Biochemist: The target is a glutaredoxin domain-containing protein from Falseniella ignava.

Target sequence: MNRLFYSDKCPQTEPFMAQLDQHQIPYEAININESIANLKQFLQYRDQRNEFDAIRQTAVGVPLLIDSSDHLYFDVQQAVEQLA

Starting antibody Fv, with each chain numbered sequentially: VH: DVQLQESGPSLVKPSQTLSLTCSVTGDSVSRLSESWIRKFPGNRLEYMGYVSSGGRTYYNPSLKSRISITRDTSKNQYYLDLNSVTTEDTATYYCANTTGDYWGQGTLVTVSA VL: DIVLTQSPATLSVTPGNSVSLSCRASQSVNIFLHWYQQKSHESPRLLIKYSSKLDSGIPSRFRGRGRGTRFRLSINSVETEDFGMYFCQQNQELNVTFGGGTKLEIK

Predicted starting complex, target first:
């Protein structure tokens, strides 16, 4: 199951979700602001994955789609290209 | 075996609201994302908008002030409302899933005094 | 809006010959370009998705190619059932647009 980590405070969330919906890519939506448990799930990726190296100092790193093989997508167009 | 079927009036007067229903069998509206598309005389297709499986909507900017797309999960139906119609809204109206795999048969709606 | 320009507007062909239909986008749509067939009194039928992916049940004589702004649909050895309208459609943006169509008719 694909997992979308997002913040309900982030203006990029709605465009990202809209593209996933348009292309009927299923996902579980995980709001990092909803609970500490959700935030901790996200932080395990953010703290450990090299894909965050370029953005760690300038952005939170959401929205982030993670597929069932643990591949990370920060760019929804790339996610659609691979998963649709 | 997903099937979509449009229903509603075939004749609507100018300034009234055009209201159509898309009935779904073979799957649930809670799992589908659905679009409305219309075909004008002369074979021009126009995308009108969608409602997602999570209930989010998107509307074509050219229609945004006049259009509403909704659904009723208990009836397994989608709805299109287009307000303040003119003769230029005369078209065949289709419901389809957002990836275009399933289309209804289409329904011709004529807007005439 | 992303404008899709299809050419030619009408294409006359003898069954058995091959044809190629063009769709040009006013700006890049990457691979998010799809092809539909529509015959008289029928709903559109998806043929090619994501530029080159044949939809399930579509005959292999149909082939799509392209990326960015230039796309083509080829039909190898046209059959009588292939006559009708062909539309390209982009969903690179949420504001989905269609081309004006190419009519494929018997010569």
């Amino acid at each position: 199951m694909n997992r979308l980590f997002y913040s309900d405070k982030c203006p990029q969330t709605e465009p990202f979700m809209a593209q996933l919906d348009q292309h009927q890519i299923p996902y579980e939506a995980i709001n990092i602001n909803e609970s500490i448990a959700n935030l901790k799930q996200f932080l395990q990726y953010r703290d450990q994955r090299n894909e965050f190296d370029a953005i760690r100092q300038t952005a939170v790193g959401v929205p982030l789609l993670i597929d069932s093989s643990d591949h990370l997508y920060f760019d929804v167009q790339q996610a659609v290209e691979q998963l649709a | 075996d997903v099937q979509l079927q449009e229903s509603g009036p075939s004749l609507v007067k100018p300034s009234q609201t055009l209201s159509l229903t898309c009935s779904v069998t073979g799957d649930s509206v809670s799992r589908l994302s659905e679009s409305w598309i219309r075909k004008f005389p002369g074979n021009r297709l126009e995308y009108m908008g969608y409602v997602s499986s999570g209930g989010r909507t998107y509307y074509n900017p050219s229609l945004k002030s006049r259009i509403s797309i909704t659904r009723d999960t208990s009836k397994n139906q989608y709805y299109l409302d287009l307000n303040s119609v003119t003769t230029e809204d005369t078209a065949t109206y289709y419901c389809a899933n957002t990836t275009g795999d399933y289309w209804g048969q289409g329904t011709l709606v004529t807007v005439s005094a | 809006d992303i404008v899709l320009t299809q050419s030619p507007a009408t294409l006359s062909v003898t069954p058995g010959n091959s044809v190629s239909l063009s769709c040009r986008a006013s700006q890049s749509v990457n691979i998010f370009l799809h092809w539909y067939q529509q015959k008289s009194h029928e709903s559109p039928r998806l043929l090619i998705k994501y530029s080159s992916k044949l939809d399930s049940g579509i005959p292999s004589r149909f082939r799509g190619r392209g990326r960015g702004t230039r796309f083509r649909l080829s039909i190898n050895s046209v059959e009588t059932e292939d006559f009708g309208m062909y539309f390209c459609q982009q969903n690179q943006e949420l504001n989905v647009t269609f081309g004006g169509g190419t009519k494929l008719e018997i010569k």

All structures and binding effects here are computed, and none has been tested experimentally.

With H: and L: marking the antibody's heavy and light chains, and target residues unprefixed, what does H:Leu32Ile/H:Ser52Arg/H:Thr98Ile/L:Asn91Ser do?

Structural biologist: Originally, H:Ser52 rests against Asp21 and H:Thr98 hydrogen-bonds to the Gln22 backbone, while the other two only graze the target. The variant ranks far worse than the start, which remains our reference. No reliable pose emerges, so contacts cannot explain the loss.

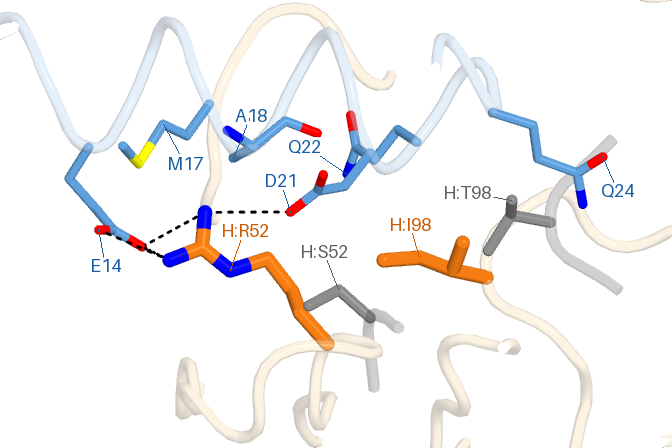
H:Ser52Arg/H:Thr98Ile near Asp21, Gln22 and Gln24, with old side chains gray, new ones orange and target residues blue. Dashes in these pictures mark polar contacts in a single prediction; the text counts only contacts that most of the models share.

Biochemist: What about L:Asn91Gln/L:Gln92Tyr?

Structural biologist: In CDR-L3, L:Asn91 brushes Gln19, Gln22 and His23, and the L:Gln92 backbone hydrogen-bonds to Gln19. Predicted binding is stronger, making this the reference. L:Gln91 hydrogen-bonds to the Gln22 backbone and, through its own backbone, to His23. L:Tyr92 keeps the Gln19 bond and adds packing and hydrogen bonding with Gln77. Its ring plausibly offers that glutamine a broader surface, though either substitution could be responsible.

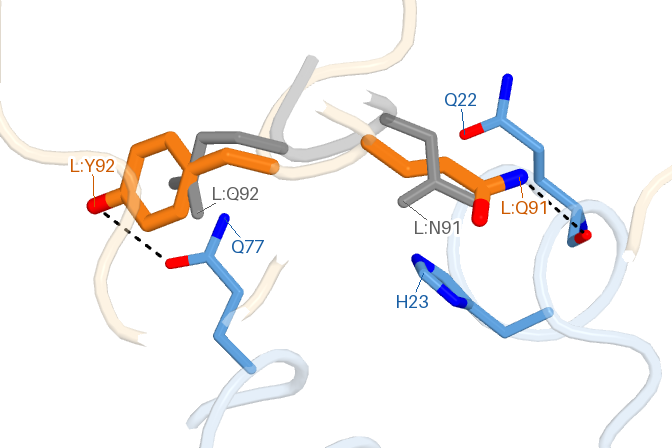
L:Asn91Gln/L:Gln92Tyr with Gln22, His23 and Gln77.

Biochemist: And H:Arg31Ser/H:Thr98Ser/L:Lys53Arg/L:Tyr92Ser?

Structural biologist: H:Arg31 has no stable contact, H:Thr98 and L:Lys53 bond to the backbones of Gln22 and Ala84 respectively, and L:Tyr92 lies against Gln77. This ranks better, and all four carry forward. L:Arg53 reaches the backbones of both Glu81 and Ala84, perhaps because guanidinium spreads its donors more widely. H:Ser98 trades the Gln22 bond for one from its backbone to Gln24, and H:Tyr47 bonds to Gln22. H:Ser31 skims Gln24, while L:Ser92 gives up the ring's packing, so gains may be masking a cost.

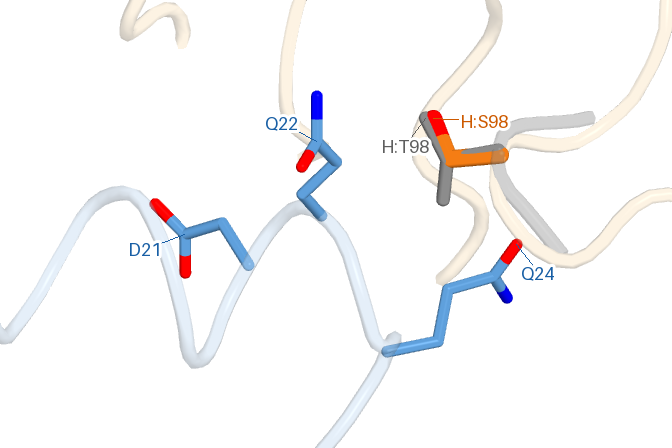
H:Thr98Ser beside Asp21, Gln22 and Gln24.

Biochemist: How does H:Glu34Trp/L:Gln91Thr/L:Ser92Tyr fare?

Structural biologist: H:Glu34 has no steady target partner, L:Gln91 engages Gln22 and His23, and the L:Ser92 backbone bonds to Gln77. The combination ranks better and becomes the reference. L:Tyr92 regains its Gln77 packing and Gln19 bond, whereas L:Thr91 retains only the backbone bond to His23. H:Trp34 makes no lasting contact, but H:Leu32 now packs against Gln24 as hydrogen bonds there rearrange. The restored ring may help, although it is not isolated here.

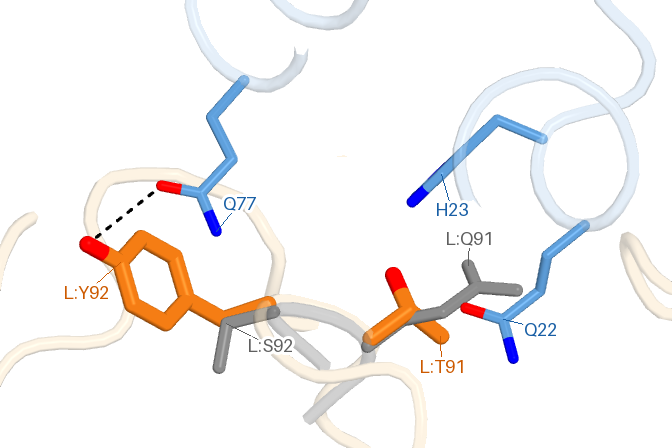
L:Gln91Thr/L:Ser92Tyr with Gln22, His23 and Gln77.

Biochemist: What happens with H:Tyr50Glu?

Structural biologist: This CDR-H2 tyrosine bonds to the Ala18 backbone and leans on Asp21 and Gln22. With glutamate, predicted binding is stronger, giving a new reference. H:Glu50 hydrogen-bonds to Gln22, L:Leu94 gains packing there, and H:Asn97 and H:Thr99 recover bonds to Gln24, although H:Ser33 loses its bonds. A carboxylate is a good acceptor for a glutamine amide, which probably suits this spot better than a bulky ring.

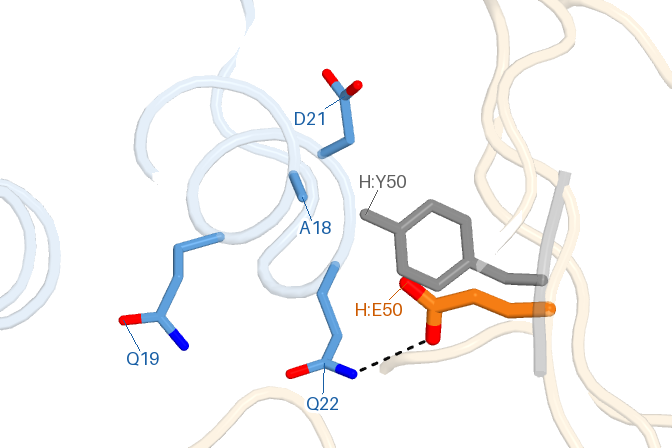
H:Tyr50Glu among Ala18, Gln19, Asp21 and Gln22.

Biochemist: What about H:Leu32Ile/H:Asp101Glu/L:Val96Phe?

Structural biologist: H:Leu32 sits against Gln24, which H:Asp101 grazes, and L:Val96 just reaches Gln22. The variant ranks far worse. H:Ile32 keeps its packing, H:Glu101 has no stable contact, and L:Phe96 presses on Gln22. The bonds from H:Glu50 to Gln22 and H:Asn97 to Gln24 disappear, along with the salt bridge from H:Arg56 to Glu14. The phenyl ring may be crowding a polar network.

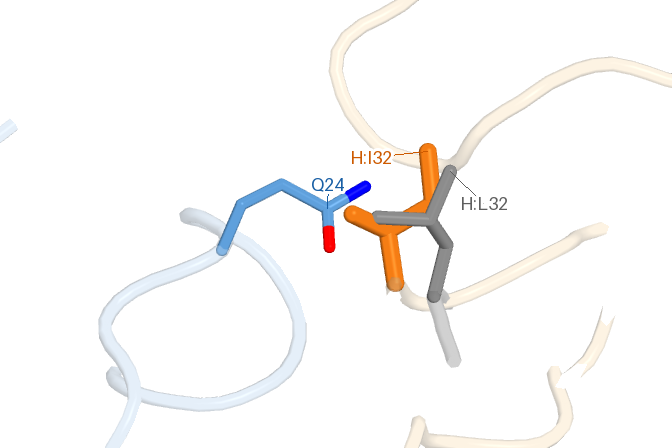
H:Leu32Ile next to Gln24.

Biochemist: And H:Leu32Ile/H:Glu50Tyr/L:Asp55Gln?

Structural biologist: In the reference, H:Leu32 contacts Gln24, H:Glu50 bonds to Gln22, and L:Asp55 has no regular target partner. Predicted binding is weaker. H:Tyr50 bonds to the Ala18 backbone again in place of Gln22, and the Glu14 salt bridge is lost. Contacts at the other two positions are unchanged, so I suspect the removal of glutamate.

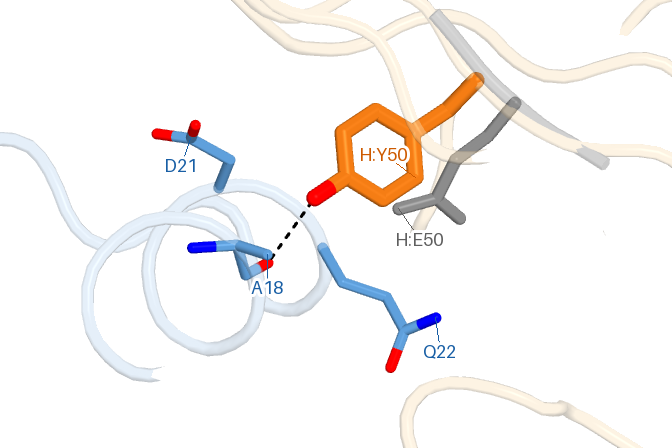
H:Glu50Tyr with Ala18, Asp21 and Gln22.

Biochemist: What does H:Arg56Lys/L:Leu94Gly do?

Structural biologist: H:Arg56 forms salt bridges with Glu14 and Asp21, lies on Met17 and bonds to Tyr27. L:Leu94 covers Ala18, Gln19 and Gln22. Replacing them ranks far worse, with no dependable pose. Lysine keeps the charge but may not span arginine's partners, and glycine removes a packing side chain; either could account for the loss.

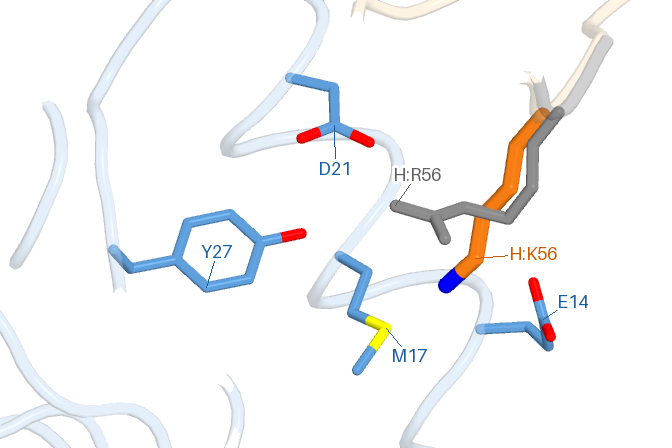
H:Arg56Lys overlaid on the reference pose, near Glu14, Met17, Asp21 and Tyr27.

Biochemist: How about H:Ser52Arg/H:Ser53Leu/H:Asp101Ser/L:Thr91Gln?

Structural biologist: H:Ser52 meets Asp21, H:Ser53 brushes it, H:Asp101 grazes Gln24, and the L:Thr91 backbone bonds to His23. Predicted binding is much weaker. The pose shifts, none of the new residues holds a steady contact, and some light-chain contacts with Glu81 vanish. Since L:Gln91 is accommodated in earlier references, bulk near Asp21 seems a likelier cause, though unproven.

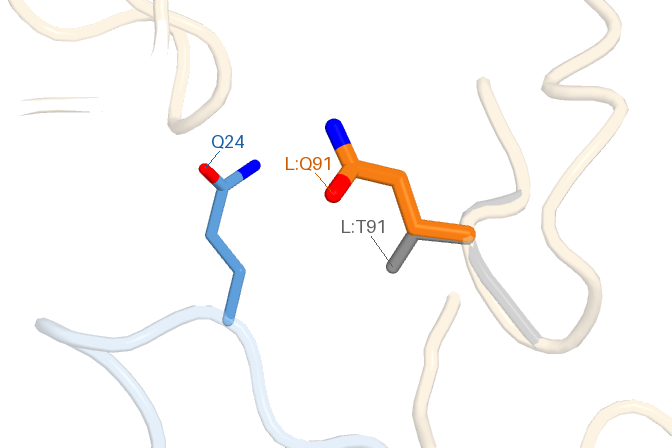
L:Thr91Gln with Gln24, the old binder superimposed on the new pose.

Biochemist: What does L:Val96Phe do alone?

Structural biologist: The valine makes only glancing contact with Gln22. Phenylalanine ranks far worse. It packs against Gln22, and H:Ser33 and H:Tyr58 gain contacts, but H:Glu50 again loses its Gln22 bond, H:Asn97 its Gln24 bond and H:Arg56 its Glu14 bridge. This substitution suffices for a large loss, apparently because added packing cannot repay the disrupted polar interactions.

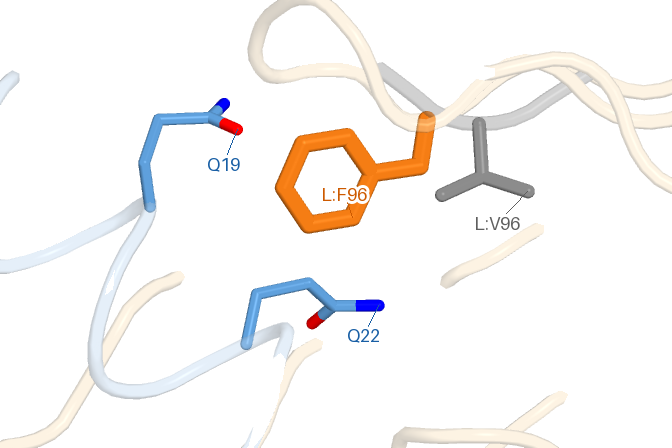
L:Val96Phe beside Gln19 and Gln22.

Biochemist: And H:Leu32Ile alone?

Structural biologist: This CDR-H1 leucine rests on Gln24. The ranking is essentially unchanged, so the reference keeps leucine. Isoleucine makes the same contact, suggesting it contributes little to the losses in the earlier combinations.

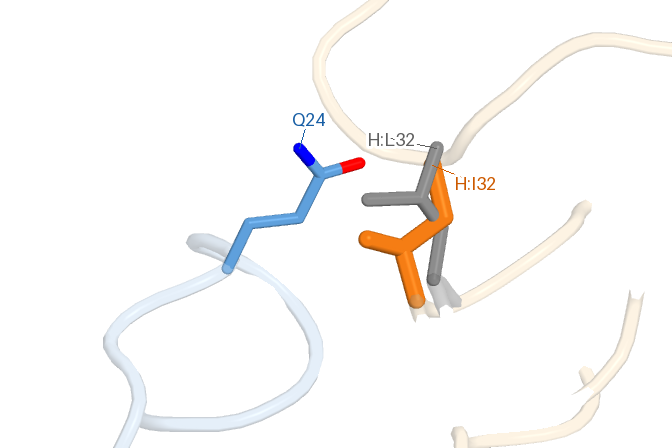
H:Leu32Ile alongside Gln24.

Biochemist: What about H:Leu32Ile/H:Glu50Tyr/H:Ser53Tyr?

Structural biologist: H:Leu32 touches Gln24, H:Glu50 bonds to Gln22, and H:Ser53 skims Asp21. Here predicted binding is far weaker. H:Ile32 still packs, H:Tyr50 bonds to the Ala18 backbone, and H:Tyr53 only brushes Asp21 and Tyr27. H:Asn97 and H:Thr99 lose their Gln24 bonds. Removing the glutamate probably hurts again, and the bulk of H:Tyr53 may add to the cost.

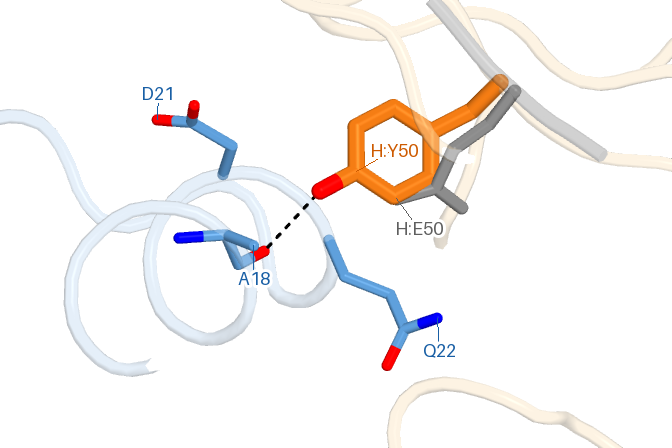
H:Glu50Tyr near Ala18, Asp21 and Gln22.

Biochemist: How does H:Ser98Asp/L:Tyr50Phe/L:Thr91Ile/L:Tyr92Trp compare?

Structural biologist: H:Ser98 contacts Gln22, L:Tyr50 and the L:Thr91 backbone bond to His23, and L:Tyr92 engages Gln19 and Gln77. The variant ranks far worse and cannot be placed with confidence. Phenylalanine lacks the hydroxyl available to His23, and the larger residues might crowd the site, but that is conjecture.

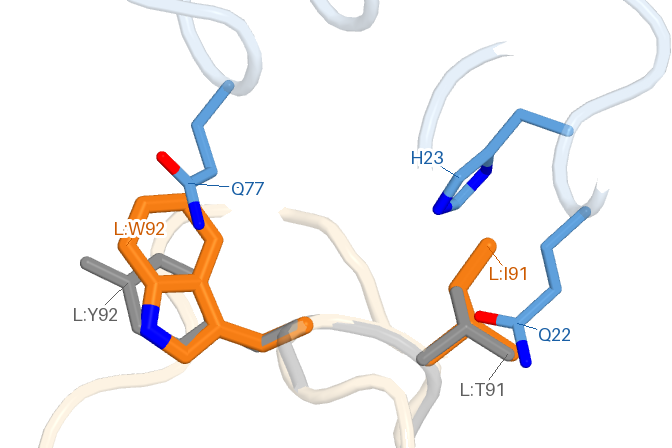
L:Thr91Ile/L:Tyr92Trp overlaid on the reference pose, with Gln22, His23 and Gln77.

Biochemist: And H:Ser52Asp/L:Ile31Leu/L:Arg53Tyr/L:Leu94Trp?

Structural biologist: H:Ser52 adjoins Asp21, L:Ile31 lies against Glu81, L:Arg53 bonds to the Glu81 and Ala84 backbones, and L:Leu94 covers Ala18, Gln19 and Gln22. Much weaker binding is predicted, and the pose is too uncertain to read. Aspartate might repel Asp21, or tryptophan might not fit against the helix, but the effects cannot be separated.

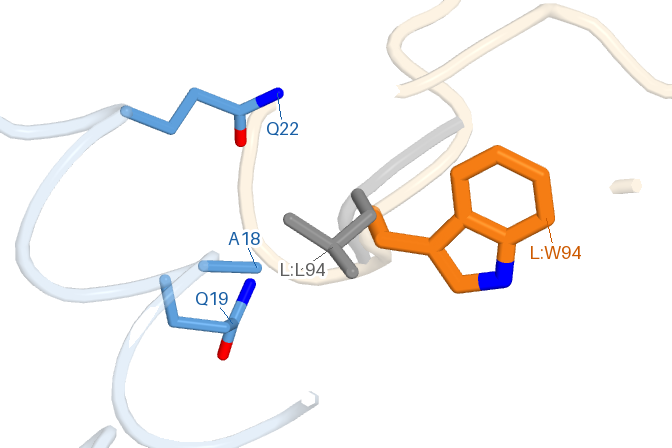
L:Leu94Trp overlaid on the reference pose, by Ala18, Gln19 and Gln22.

Biochemist: What happens with H:Leu32Arg?

Structural biologist: Leucine's partner is Gln24. Predicted binding stays about the same, and the reference stands. Arginine also packs there, perhaps with its aliphatic stem standing in for leucine.

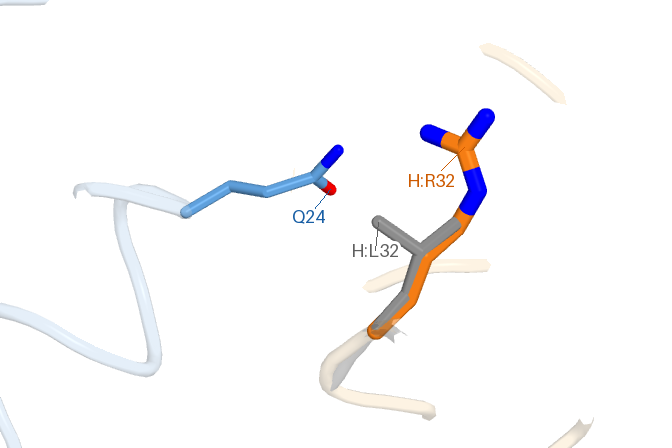
H:Leu32Arg next to Gln24.

Biochemist: Which design is best overall?

Structural biologist: The current reference, carrying H:Arg31Ser/H:Glu34Trp/H:Tyr50Glu/H:Thr98Ser/L:Lys53Arg/L:Asn91Thr/L:Gln92Tyr. It ranks far better than the start, and its interface is confidently predicted.

Its sequence: VH: DVQLQESGPSLVKPSQTLSLTCSVTGDSVSSLSWSWIRKFPGNRLEYMGEVSSGGRTYYNPSLKSRISITRDTSKNQYYLDLNSVTTEDTATYYCANSTGDYWGQGTLVTVSA VL: DIVLTQSPATLSVTPGNSVSLSCRASQSVNIFLHWYQQKSHESPRLLIKYSSRLDSGIPSRFRGRGRGTRFRLSINSVETEDFGMYFCQQTYELNVTFGGGTKLEIK

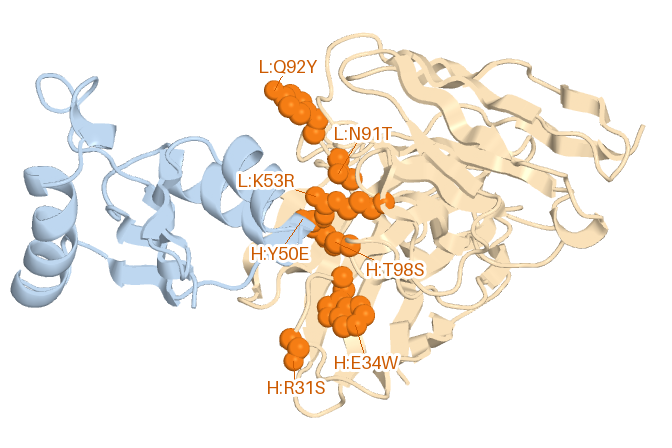
The final complex, with the target pale blue, the binder pale orange and side chains that differ from the start as orange spheres.

Biochemist: So what does this target want from a binder?

Structural biologist: The predictions favor a polar network around Gln22, His23 and Gln24. The clearest preference is for H:Glu50 over tyrosine as a partner for Gln22, with compact L:Val96 nearby. L:Tyr50 and the L:Thr91 backbone bond to His23, and H:Asn97 and H:Thr99 to Gln24, while H:Leu32 tolerates isoleucine or arginine.

On one flank, the favored design has H:Arg56 bridging Glu14 and Asp21, small H:Ser52 beside Asp21, and aliphatic L:Leu94 against the helix. On the other, aromatic L:Tyr92 and L:Phe32 cover Gln77, L:Arg67 pairs with Glu81, and L:Arg53 donates to the target backbone. These flanking roles are less certain, resting on contacts and combined substitutions.

The predictions argue against phenylalanine in place of L:Val96 and, more tentatively, against enlarging H:Ser52 or H:Ser53 or trimming H:Arg56 and L:Leu94. Above all, they disfavor extra packing that costs the hydrogen bonds around Gln22.